The target is periplasmic cytochrome c(L) from Pseudomonadota: MKNTPRTAGVLSLAVLSLAAAAAQAQITFRNVTDGSALDMANAREEGRDTPGVKQFLETGKNPYNSKPACLKQGEDLMLTACSACHGHYAEGKIGPSLTDDYWTYPEGKTDEGLFSIIFGGARAQMGPQYLSLTLDEMLQVMAWVRHIYHGPVEAADWMTDEERKVYKPWSPDQKLEVPDGAVCAP

The starting binder is a 123-residue nanobody: QVQLQESGGGLVQAGSSLRLACAATGSISGILRIGWYRQAPGKQRGMVAIITAPSIIYYADSVKGRFTISRDNAKNTVYLQMNSLKPEDTATYYCHAEKINFDGAKLGVSEYWGQGTQVTVSS

The two are predicted to dock like this:
């Protein structure tokens, strides 16, 4: 009778992966008229979980800026949803211009602030747009508004230093080139 | 005003396909989004699929990969192709449109609903 020796168990060192689930600090967006916190739970259910929206809610920086497919979708949204009050090129009509260095609400000079104006509304005829546009669509129309900006670079607080170096004021004769098959993403 | 007319509902067996159509007529300029909602008895009406003015498409998670929304702008008609139907898809399906309106003083959104078409999926 041959007894096979069973090797005594190897000590399994459980590697404690300290997943530092750091609670991500969420930006609090505020109504530009009264300073109250805007509640992202009021947003439309669709279009709130895209990678672009997730990055924006964490950083306050619109990742769709300068992305050709996002700009094209934003143009179409601008023409459908915004141009009756702001004009075809956001030049101003009943509502203010969005493409020069004057802002009725100075918060509009940052992407956080422009989003807060669109989401939460402003005084008078600019009601909150959280019922009309998804979060993803807001970022798209914001990117288009930034693309057609033609004011001084010094007033463009949303731009990175690299964007400022290559900035040229937009004009209507510029044509947007969208690569075939491009998708609006960060 | 906008009028929405659905067609294409019916009774089918599980695993079958149906194609719904929604024809939009009237003052249809300024439609921001159009699509489909459904309501089963005793449940809240819920989004199924939406196509927007720039042709961005949203689906409910329960129908992704099985349902496809499309639009024919020449006919002002939106289609819902429903494949691999399940008993859980049994509902009244409503066409829904949101239109931007401006009355010279205030910008708003008007909603329009079709009368609904029944889809019944038997096991």
């Amino acid at each position: 009778m041959k007894n096979t020796p069973r090797t005594a168990g190897v000590l399994s060192l459980a590697v404690l992966s300290l997943a530092a689930a750091a609670a991500q600090a969420q930006i609090t967006f505020r109504n530009v008229t009264d300073g109250s916190a805007l509640d992202m739970a009021n947003a439309r259910e669709e279009g709130r979980d895209t990678p672009g929206v997730k990055q924006f809610l964490e950083t306050g920086k619109n990742p769709y800026n300068s992305k050709p497919a996002c700009l094209k979708q934003g143009e179409d949204l601008m023409l459908t949803a915004c141009s009756a009050c702001h004009g075809h090129y956001a030049e101003g009509k009943i509502g203010p211009s969005l493409t020069d260095d004057y802002w009725t609400y100075p918060e509009g000079k940052t992407d956080e602030g422009l989003f807060s104006i669109i989401f939460g509304g402003a005084r008078a005829q600019m009601g909150p747009q959280y019922l009309s546009l998804t979060l993803d669509e807001m970022l798209q129309v914001m990117a288009w508004v930034r693309h057609i900006y033609h004011g001084p670079v010094e007033a463009a607080d949303w731009m990175t230093d690299e964007e400022r170096k290559v900035y040229k004021p937009w004009s209507p004769d510029q044509k947007l080139e969208v690569p075939d098959g491009a998708v609006c993403a960060p | 005003q906008v009028q929405l007319q659905e067609s294409g509902g019916g009774l089918v067996q599980a695993g079958s396909s149906l194609r719904l159509a929604c024809a939009a007529t009237g003052s249809i300029s300024g439609i921001l989004r159009i699509g489909w909602y459904r309501q089963a008895p005793g449940k809240q009406r819920g989004m199924v699929a939406i196509i927007t003015a720039p042709s961005i498409i949203y689906y409910a998670d329960s129908v992704k990969g099985r349902f496809t929304i499309s639009r024919d702008n020449a006919k002002n008609t939106v289609y819902l192709q429903m494949n691999s139907l399940k008993p859980e898809d049994t509902a009244t399906y409503y066409c829904h449109a949101e239109k931007i309106n401006f009355d010279g003083a205030k910008l708003g959104v008007s909603e329009y609903w079709g009368q609904g078409t029944q889809v019944t999926v038997s096991s």

The target site combines helical residues, including Gln73, Asp76, Leu77, Thr80, Ser132 and Glu137, with loops around Arg44–Gly47, Ala124–Pro128 and Leu133–Thr134. Numbering runs sequentially along each chain, without an antibody scheme. All structures and binding effects here are computed, not measured. Each mutant is made from, and compared with, the best design so far, called the incumbent. The first incumbent is the starting nanobody, which has no reliable placement on the target.

Problem: What do R33M in CDR1 and L107F in CDR3 do together?

Solution: The modelled interaction gets weaker. The pair removes a positive charge and adds an aromatic ring, but neither design docks reliably, so contacts cannot explain the loss. Both mutations are dropped.

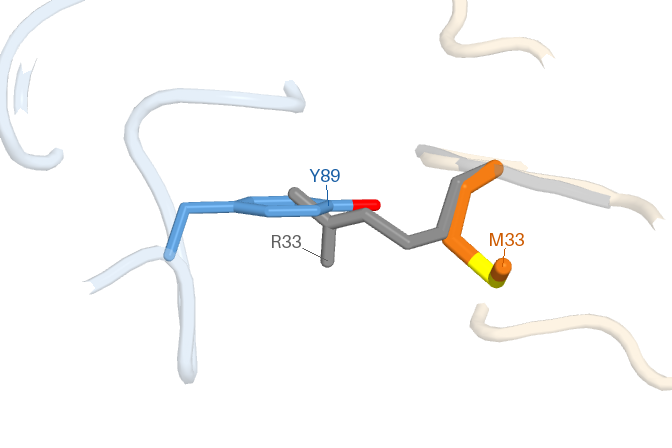
R33M with target Tyr89; close-ups show old side chains in gray, new ones in orange and target residues in blue. Here and below, any dashes link polar atoms that lie close in one sampled model; the text goes by what most predictions agree on, which may be fewer bonds.

Problem: How does the nanobody fare with I31Y in CDR1 and E98K in CDR3?

Solution: This mutant is predicted to diminish binding and is set aside. Its placement remains uncertain, and the effect of the larger ring cannot be separated from that of the charge reversal.

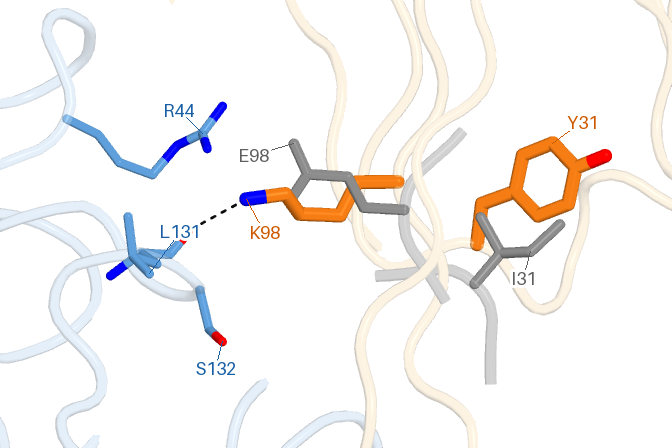
E98K and I31Y with target Arg44, Leu131 and Ser132.

Problem: What follows from adding a hydroxyl in CDR3 with F102Y?

Solution: It is predicted to boost binding, and the mutant becomes the incumbent. The nanobody now takes a definite position, yet Tyr102 has no consistent partner on the target, so its own contacts do not explain the gain.

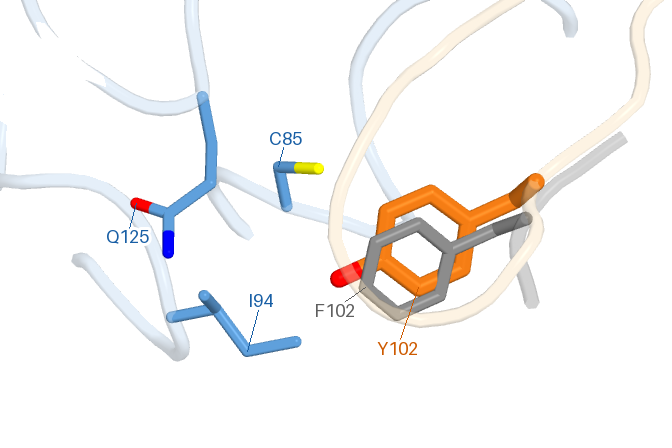
F102Y with target Cys85, Ile94 and Gln125.

Problem: What happens when CDR2 receives both P54Y and Y58F?

Solution: The modelled interaction gets much weaker, and the incumbent stays. Its Pro54 rests against target Asp76 and Leu77, while its Tyr58 lies along target Glu46 and Gly47 and hydrogen-bonds to Thr134 and Glu137. The mutant has no dependable placement. Extra bulk at 54, the missing hydroxyl at 58, or both could be responsible.

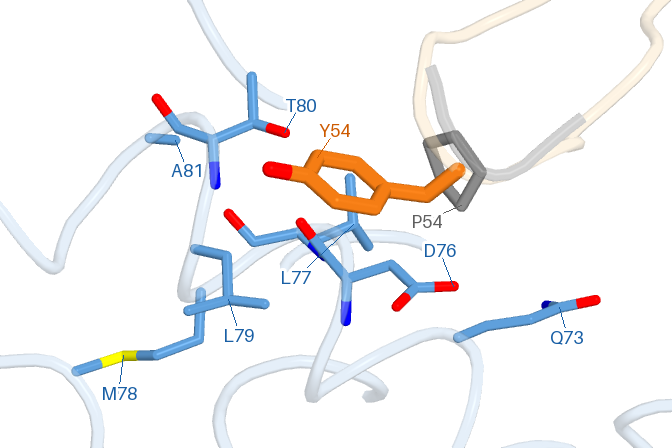
P54Y with target Gln73, Asp76, Leu77 and Thr80.

Problem: And what does P54R do alone?

Solution: It is predicted to destabilize the complex greatly and is discarded. Arginine could in principle pair with target Asp76, but the defined docking disappears. Proline's compact, rigid ring probably suits this helix surface better than a long side chain.

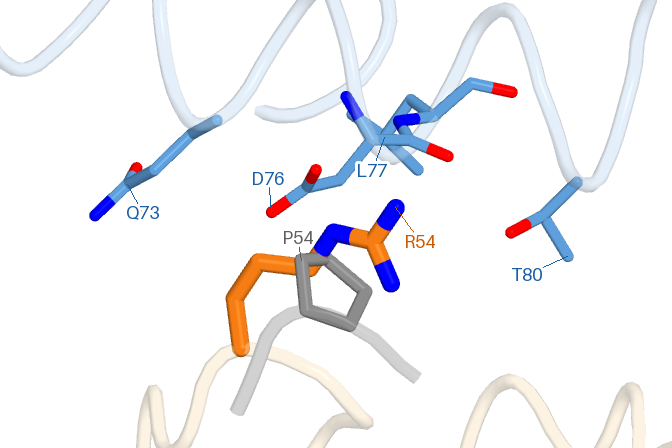
P54R with target Gln73, Asp76, Leu77 and Thr80.

Problem: What is the effect of removing a CDR3 side chain with E98G?

Solution: Predicted binding drops sharply, so Glu98 is retained. It forms a salt bridge with target Arg44, which glycine cannot do, and the mutant finds no settled position. The charge pair likely helps anchor the nanobody.

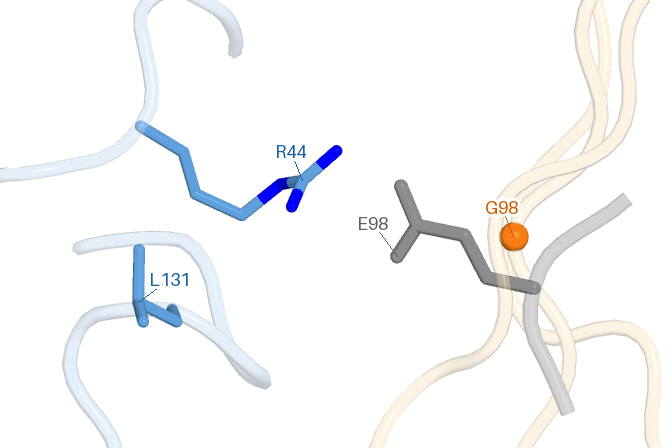
E98G with target Arg44 and Leu131.

Problem: How does the larger side chain of A105I affect CDR3?

Solution: The mutation is predicted to diminish binding and is not kept. Ala105 only grazes target Gln125, and with isoleucine the docking becomes uncertain. A branched hydrocarbon may be a poor match for this polar loop edge.

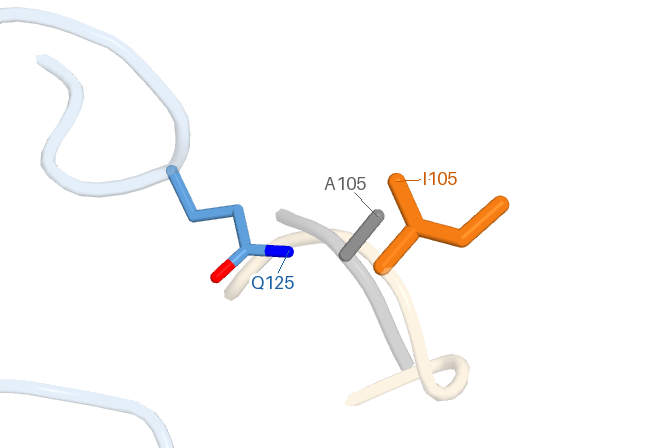
A105I with target Gln125.

Problem: What comes of swapping isomers in CDR2 with I56L?

Solution: The modelled interaction gets far weaker, leaving the incumbent in place. Ile56 sits against target Gln73, whereas the leucine mutant cannot be placed reliably. Since the two residues are the same size, shape probably matters: isoleucine branches closer to the backbone.

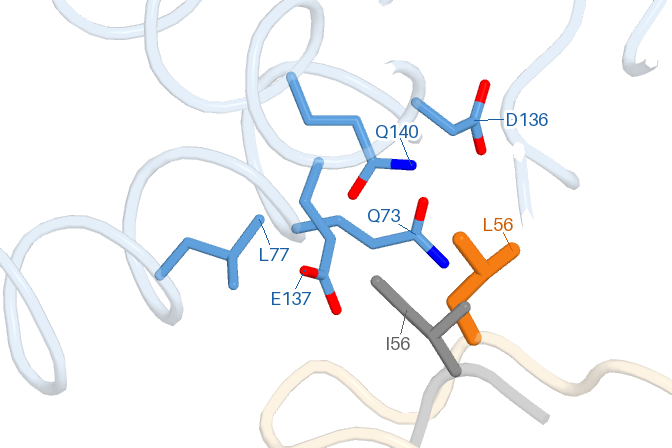
I56L with target Gln73, Leu77 and Glu137.

Problem: What does Y102I do at this CDR3 position?

Solution: It is predicted to destabilize the complex, so tyrosine stays. Tyr102 has no lasting target contact to lose, yet the mutant's position becomes unclear. Tyrosine outperforms both phenylalanine and isoleucine, which suggests a role for the hydroxyl that the contacts do not show at this stage.

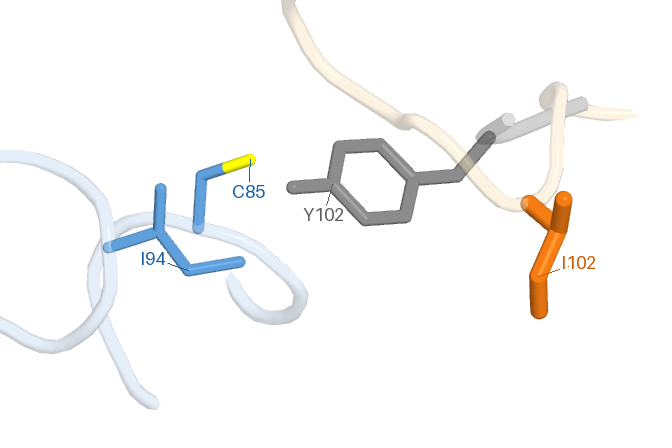
Y102I with target Cys85 and Ile94.

Problem: How does an aromatic residue fare in CDR3 with E98Y?

Solution: A large loss of binding is predicted, and the mutant is dropped. The salt bridge to target Arg44 goes, along with any reliable docking. As neither tiny glycine nor bulky tyrosine substitutes for glutamate, the negative charge seems to be what counts.

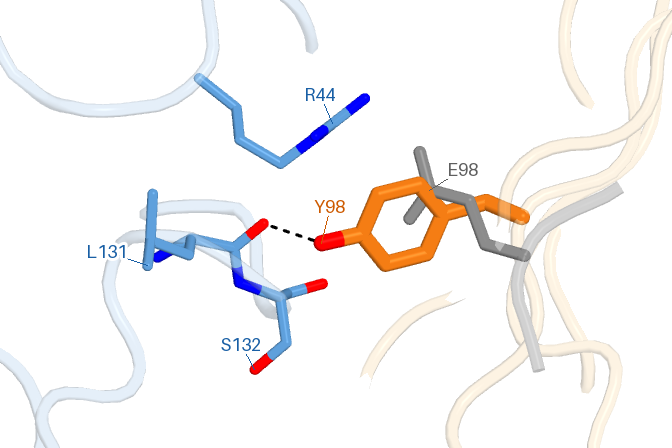
E98Y with target Arg44, Leu131 and Ser132.

Problem: What about I56F in CDR2?

Solution: This is predicted to destabilize the complex severely, and Ile56 remains. Its contact with target Gln73 gives way to an uncertain arrangement. Leucine and phenylalanine are both hydrophobic, so that property alone appears insufficient here.

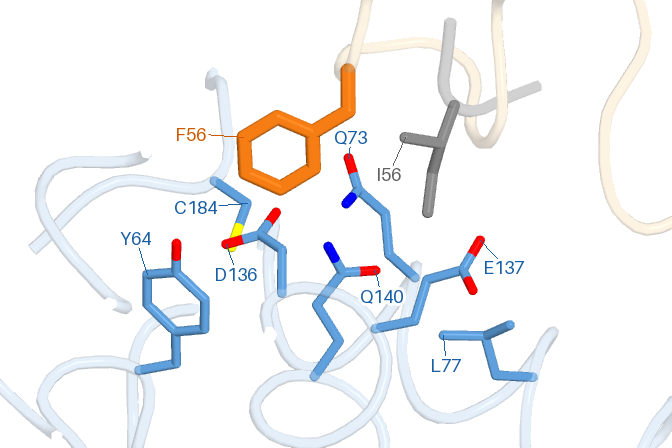
I56F with target Gln73, Leu77, Glu137 and Gln140.

Problem: What happens when L107G strips a side chain from CDR3?

Solution: The modelled interaction gets much stronger, making this the new incumbent. Leu107 only brushes target Ala81 and Gln129, and Gly107 lightly meets Gly127 and Pro128 instead. The larger change is that the nanobody shifts. Its Leu32 now rests on target Ser132 and Leu133, and its Ala53 on Thr80, while its Arg33 stops leaning on target Arg44 and its Tyr58 on Glu46 and Gly47. Less bulk or a more flexible loop may allow a better overall seating.

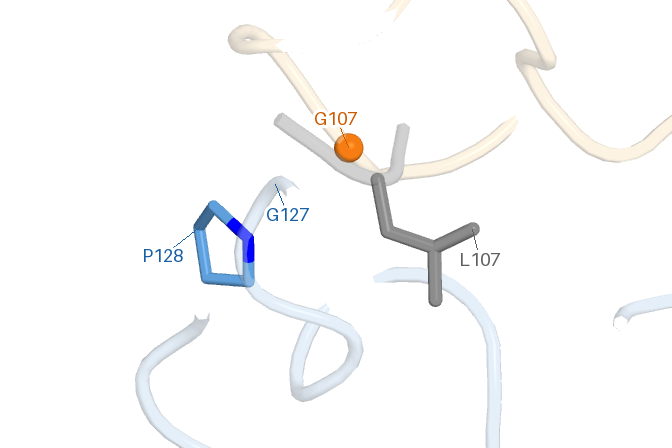
L107G with target Gly127 and Pro128.

Problem: What is the combined effect of A53G in CDR2 and A105S in CDR3?

Solution: The pair is predicted to stabilize the complex, and both are carried forward. Gly53 gives up alanine's contact with target Thr80. Ser105 still skims the target loop, now reaching Met126 rather than Pro128. Elsewhere, binder Thr52 gains a hydrogen bond to target Glu137, binder Ile50 meets Glu46 and binder Arg33 returns to Arg44, although binder Pro54 leaves Gln73 and Leu77. CDR2 may sit more favorably, but neither mutation can be credited alone.

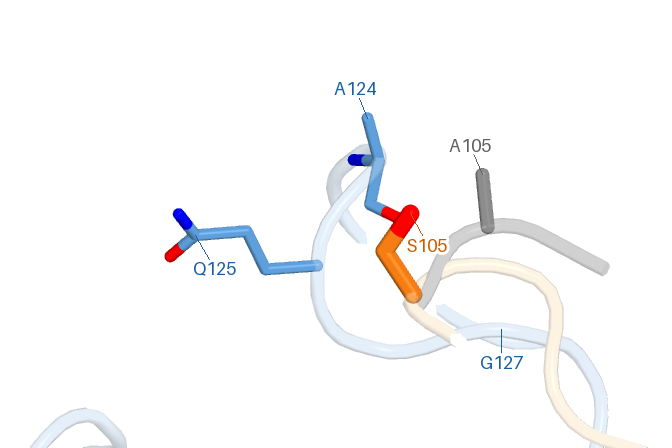
A105S with target Ala124, Gln125 and Gly127.

Problem: How does a positive charge in CDR2 fare with Y58R?

Solution: It is predicted to diminish binding greatly and is not adopted. Tyr58 covers target Glu46, Gly47, Thr134 and Glu137, hydrogen-bonding to Thr134 and Glu137. Arginine keeps only the Glu46 contact, and binder Thr52 loses its bond to Glu137. Charge evidently cannot replace the ring and hydroxyl, even beside acidic residues.

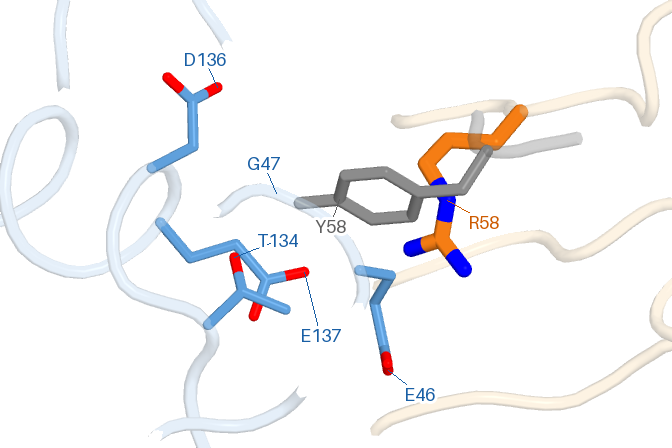
Y58R with target Glu46, Gly47, Thr134 and Glu137.

Problem: What results from exchanging a hydroxyl for a methyl in CDR2 with T52V?

Solution: The modelled interaction gets far weaker, so Thr52 stays. Valine is similar in shape but cannot hydrogen-bond to target Glu137, and it makes only glancing contact there and at Leu77. Binder Leu32, Ile50 and Ile56 also lose contacts, which a new bond from binder Ser55 to target Asp76 does not offset. The hydroxyl probably holds this region in register.

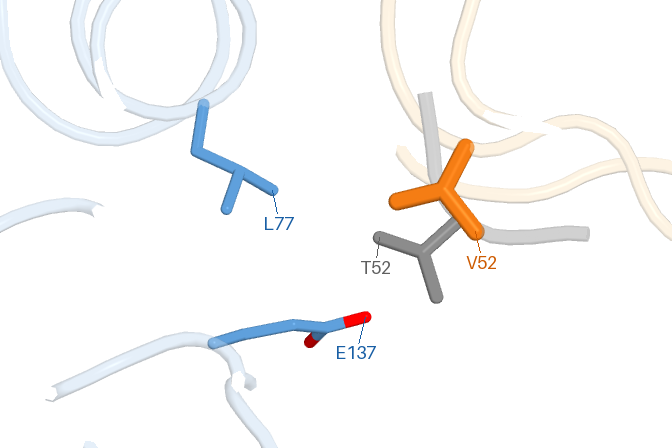
T52V with target Leu77 and Glu137.

Problem: What if T52V is accompanied by L32F in CDR1?

Solution: The double mutant is predicted to destabilize the complex, and the incumbent stands. Val52 again lacks the bond to target Glu137. Phe32 keeps leucine's contacts with target Thr80 and Leu133, trading Ser132 for Leu77 and Ala81. The loss is milder than with T52V alone, so the ring may partly compensate by covering more nonpolar surface. L32F by itself is untested.

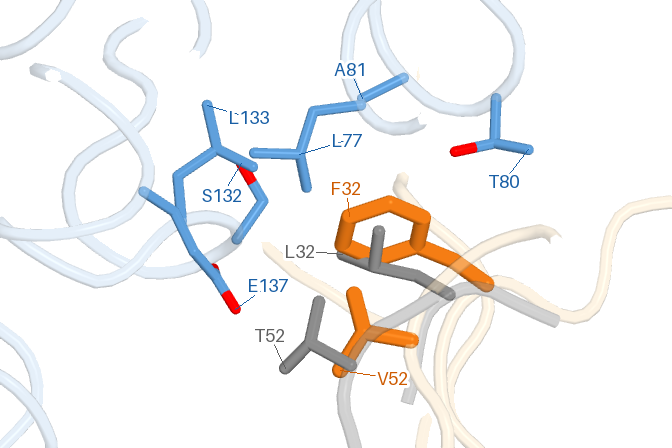
L32F and T52V with target Leu77, Thr80, Ala81, Leu133 and Glu137.

Problem: How does a neutral, polar side chain behave in CDR2 with Y58Q?

Solution: Predicted binding falls steeply, and tyrosine is retained. Glutamine can form hydrogen bonds, yet it holds no stable target contact. As with arginine, binder Arg33, Ile50 and Thr52 lose interactions, while binder Ser55 bonds to target Asp76. Tyrosine's rigid ring likely both covers the surface and positions the hydroxyl.

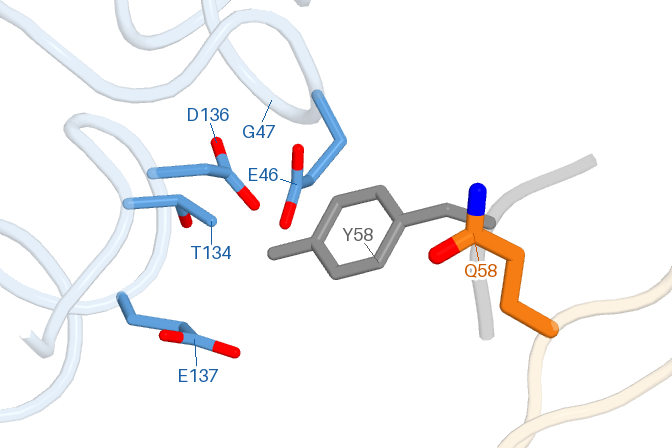
Y58Q with target Glu46, Gly47, Thr134 and Glu137.

The best design carries A53G, F102Y, A105S and L107G: QVQLQESGGGLVQAGSSLRLACAATGSISGILRIGWYRQAPGKQRGMVAIITGPSIIYYADSVKGRFTISRDNAKNTVYLQMNSLKPEDTATYYCHAEKINYDGSKGGVSEYWGQGTQVTVSS

It is predicted to bind far better than the start, with a confidently modelled interface.

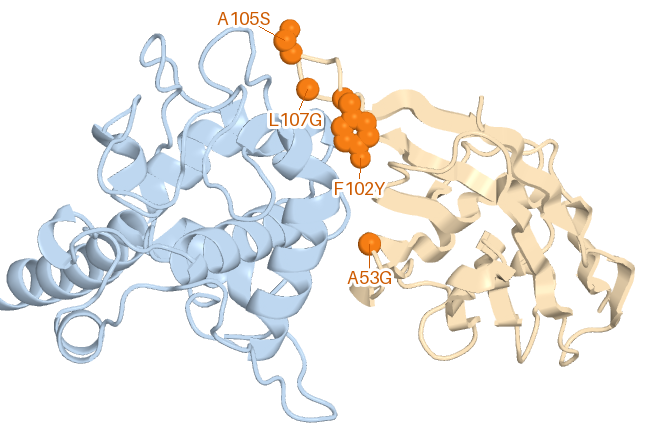
The final complex, with the target pale blue, the binder pale orange and side chains that differ from the start as orange spheres.

The predictions favor a binder that surrounds target Glu137 with polar partners: hydroxyls from Thr52 and Tyr58, and a salt bridge from Arg33, which also hydrogen-bonds to the backbone of target Ser132. Binder Arg33 lies close to the like-charged target Arg44, which pairs with binder Glu98, so an acid is favored at 98.

Along the target helix from Gln73 to Ala84, the models favor compact Pro54 and branched Ile56, supported by hydrophobic Leu32 and Ile100. In the final complex, binder Tyr102 rests on target Ala84 and hydrogen-bonds to the backbone of Thr80. Small residues at binder positions 105 and 107 suit the target's Ala124–Pro128 loop.

The predictions disfavor bulk at binder positions 54, 105 and 107, reshaping Ile56, removing the charge at 98, and replacing Thr52, Tyr58 or Tyr102 with residues that lack their hydroxyls.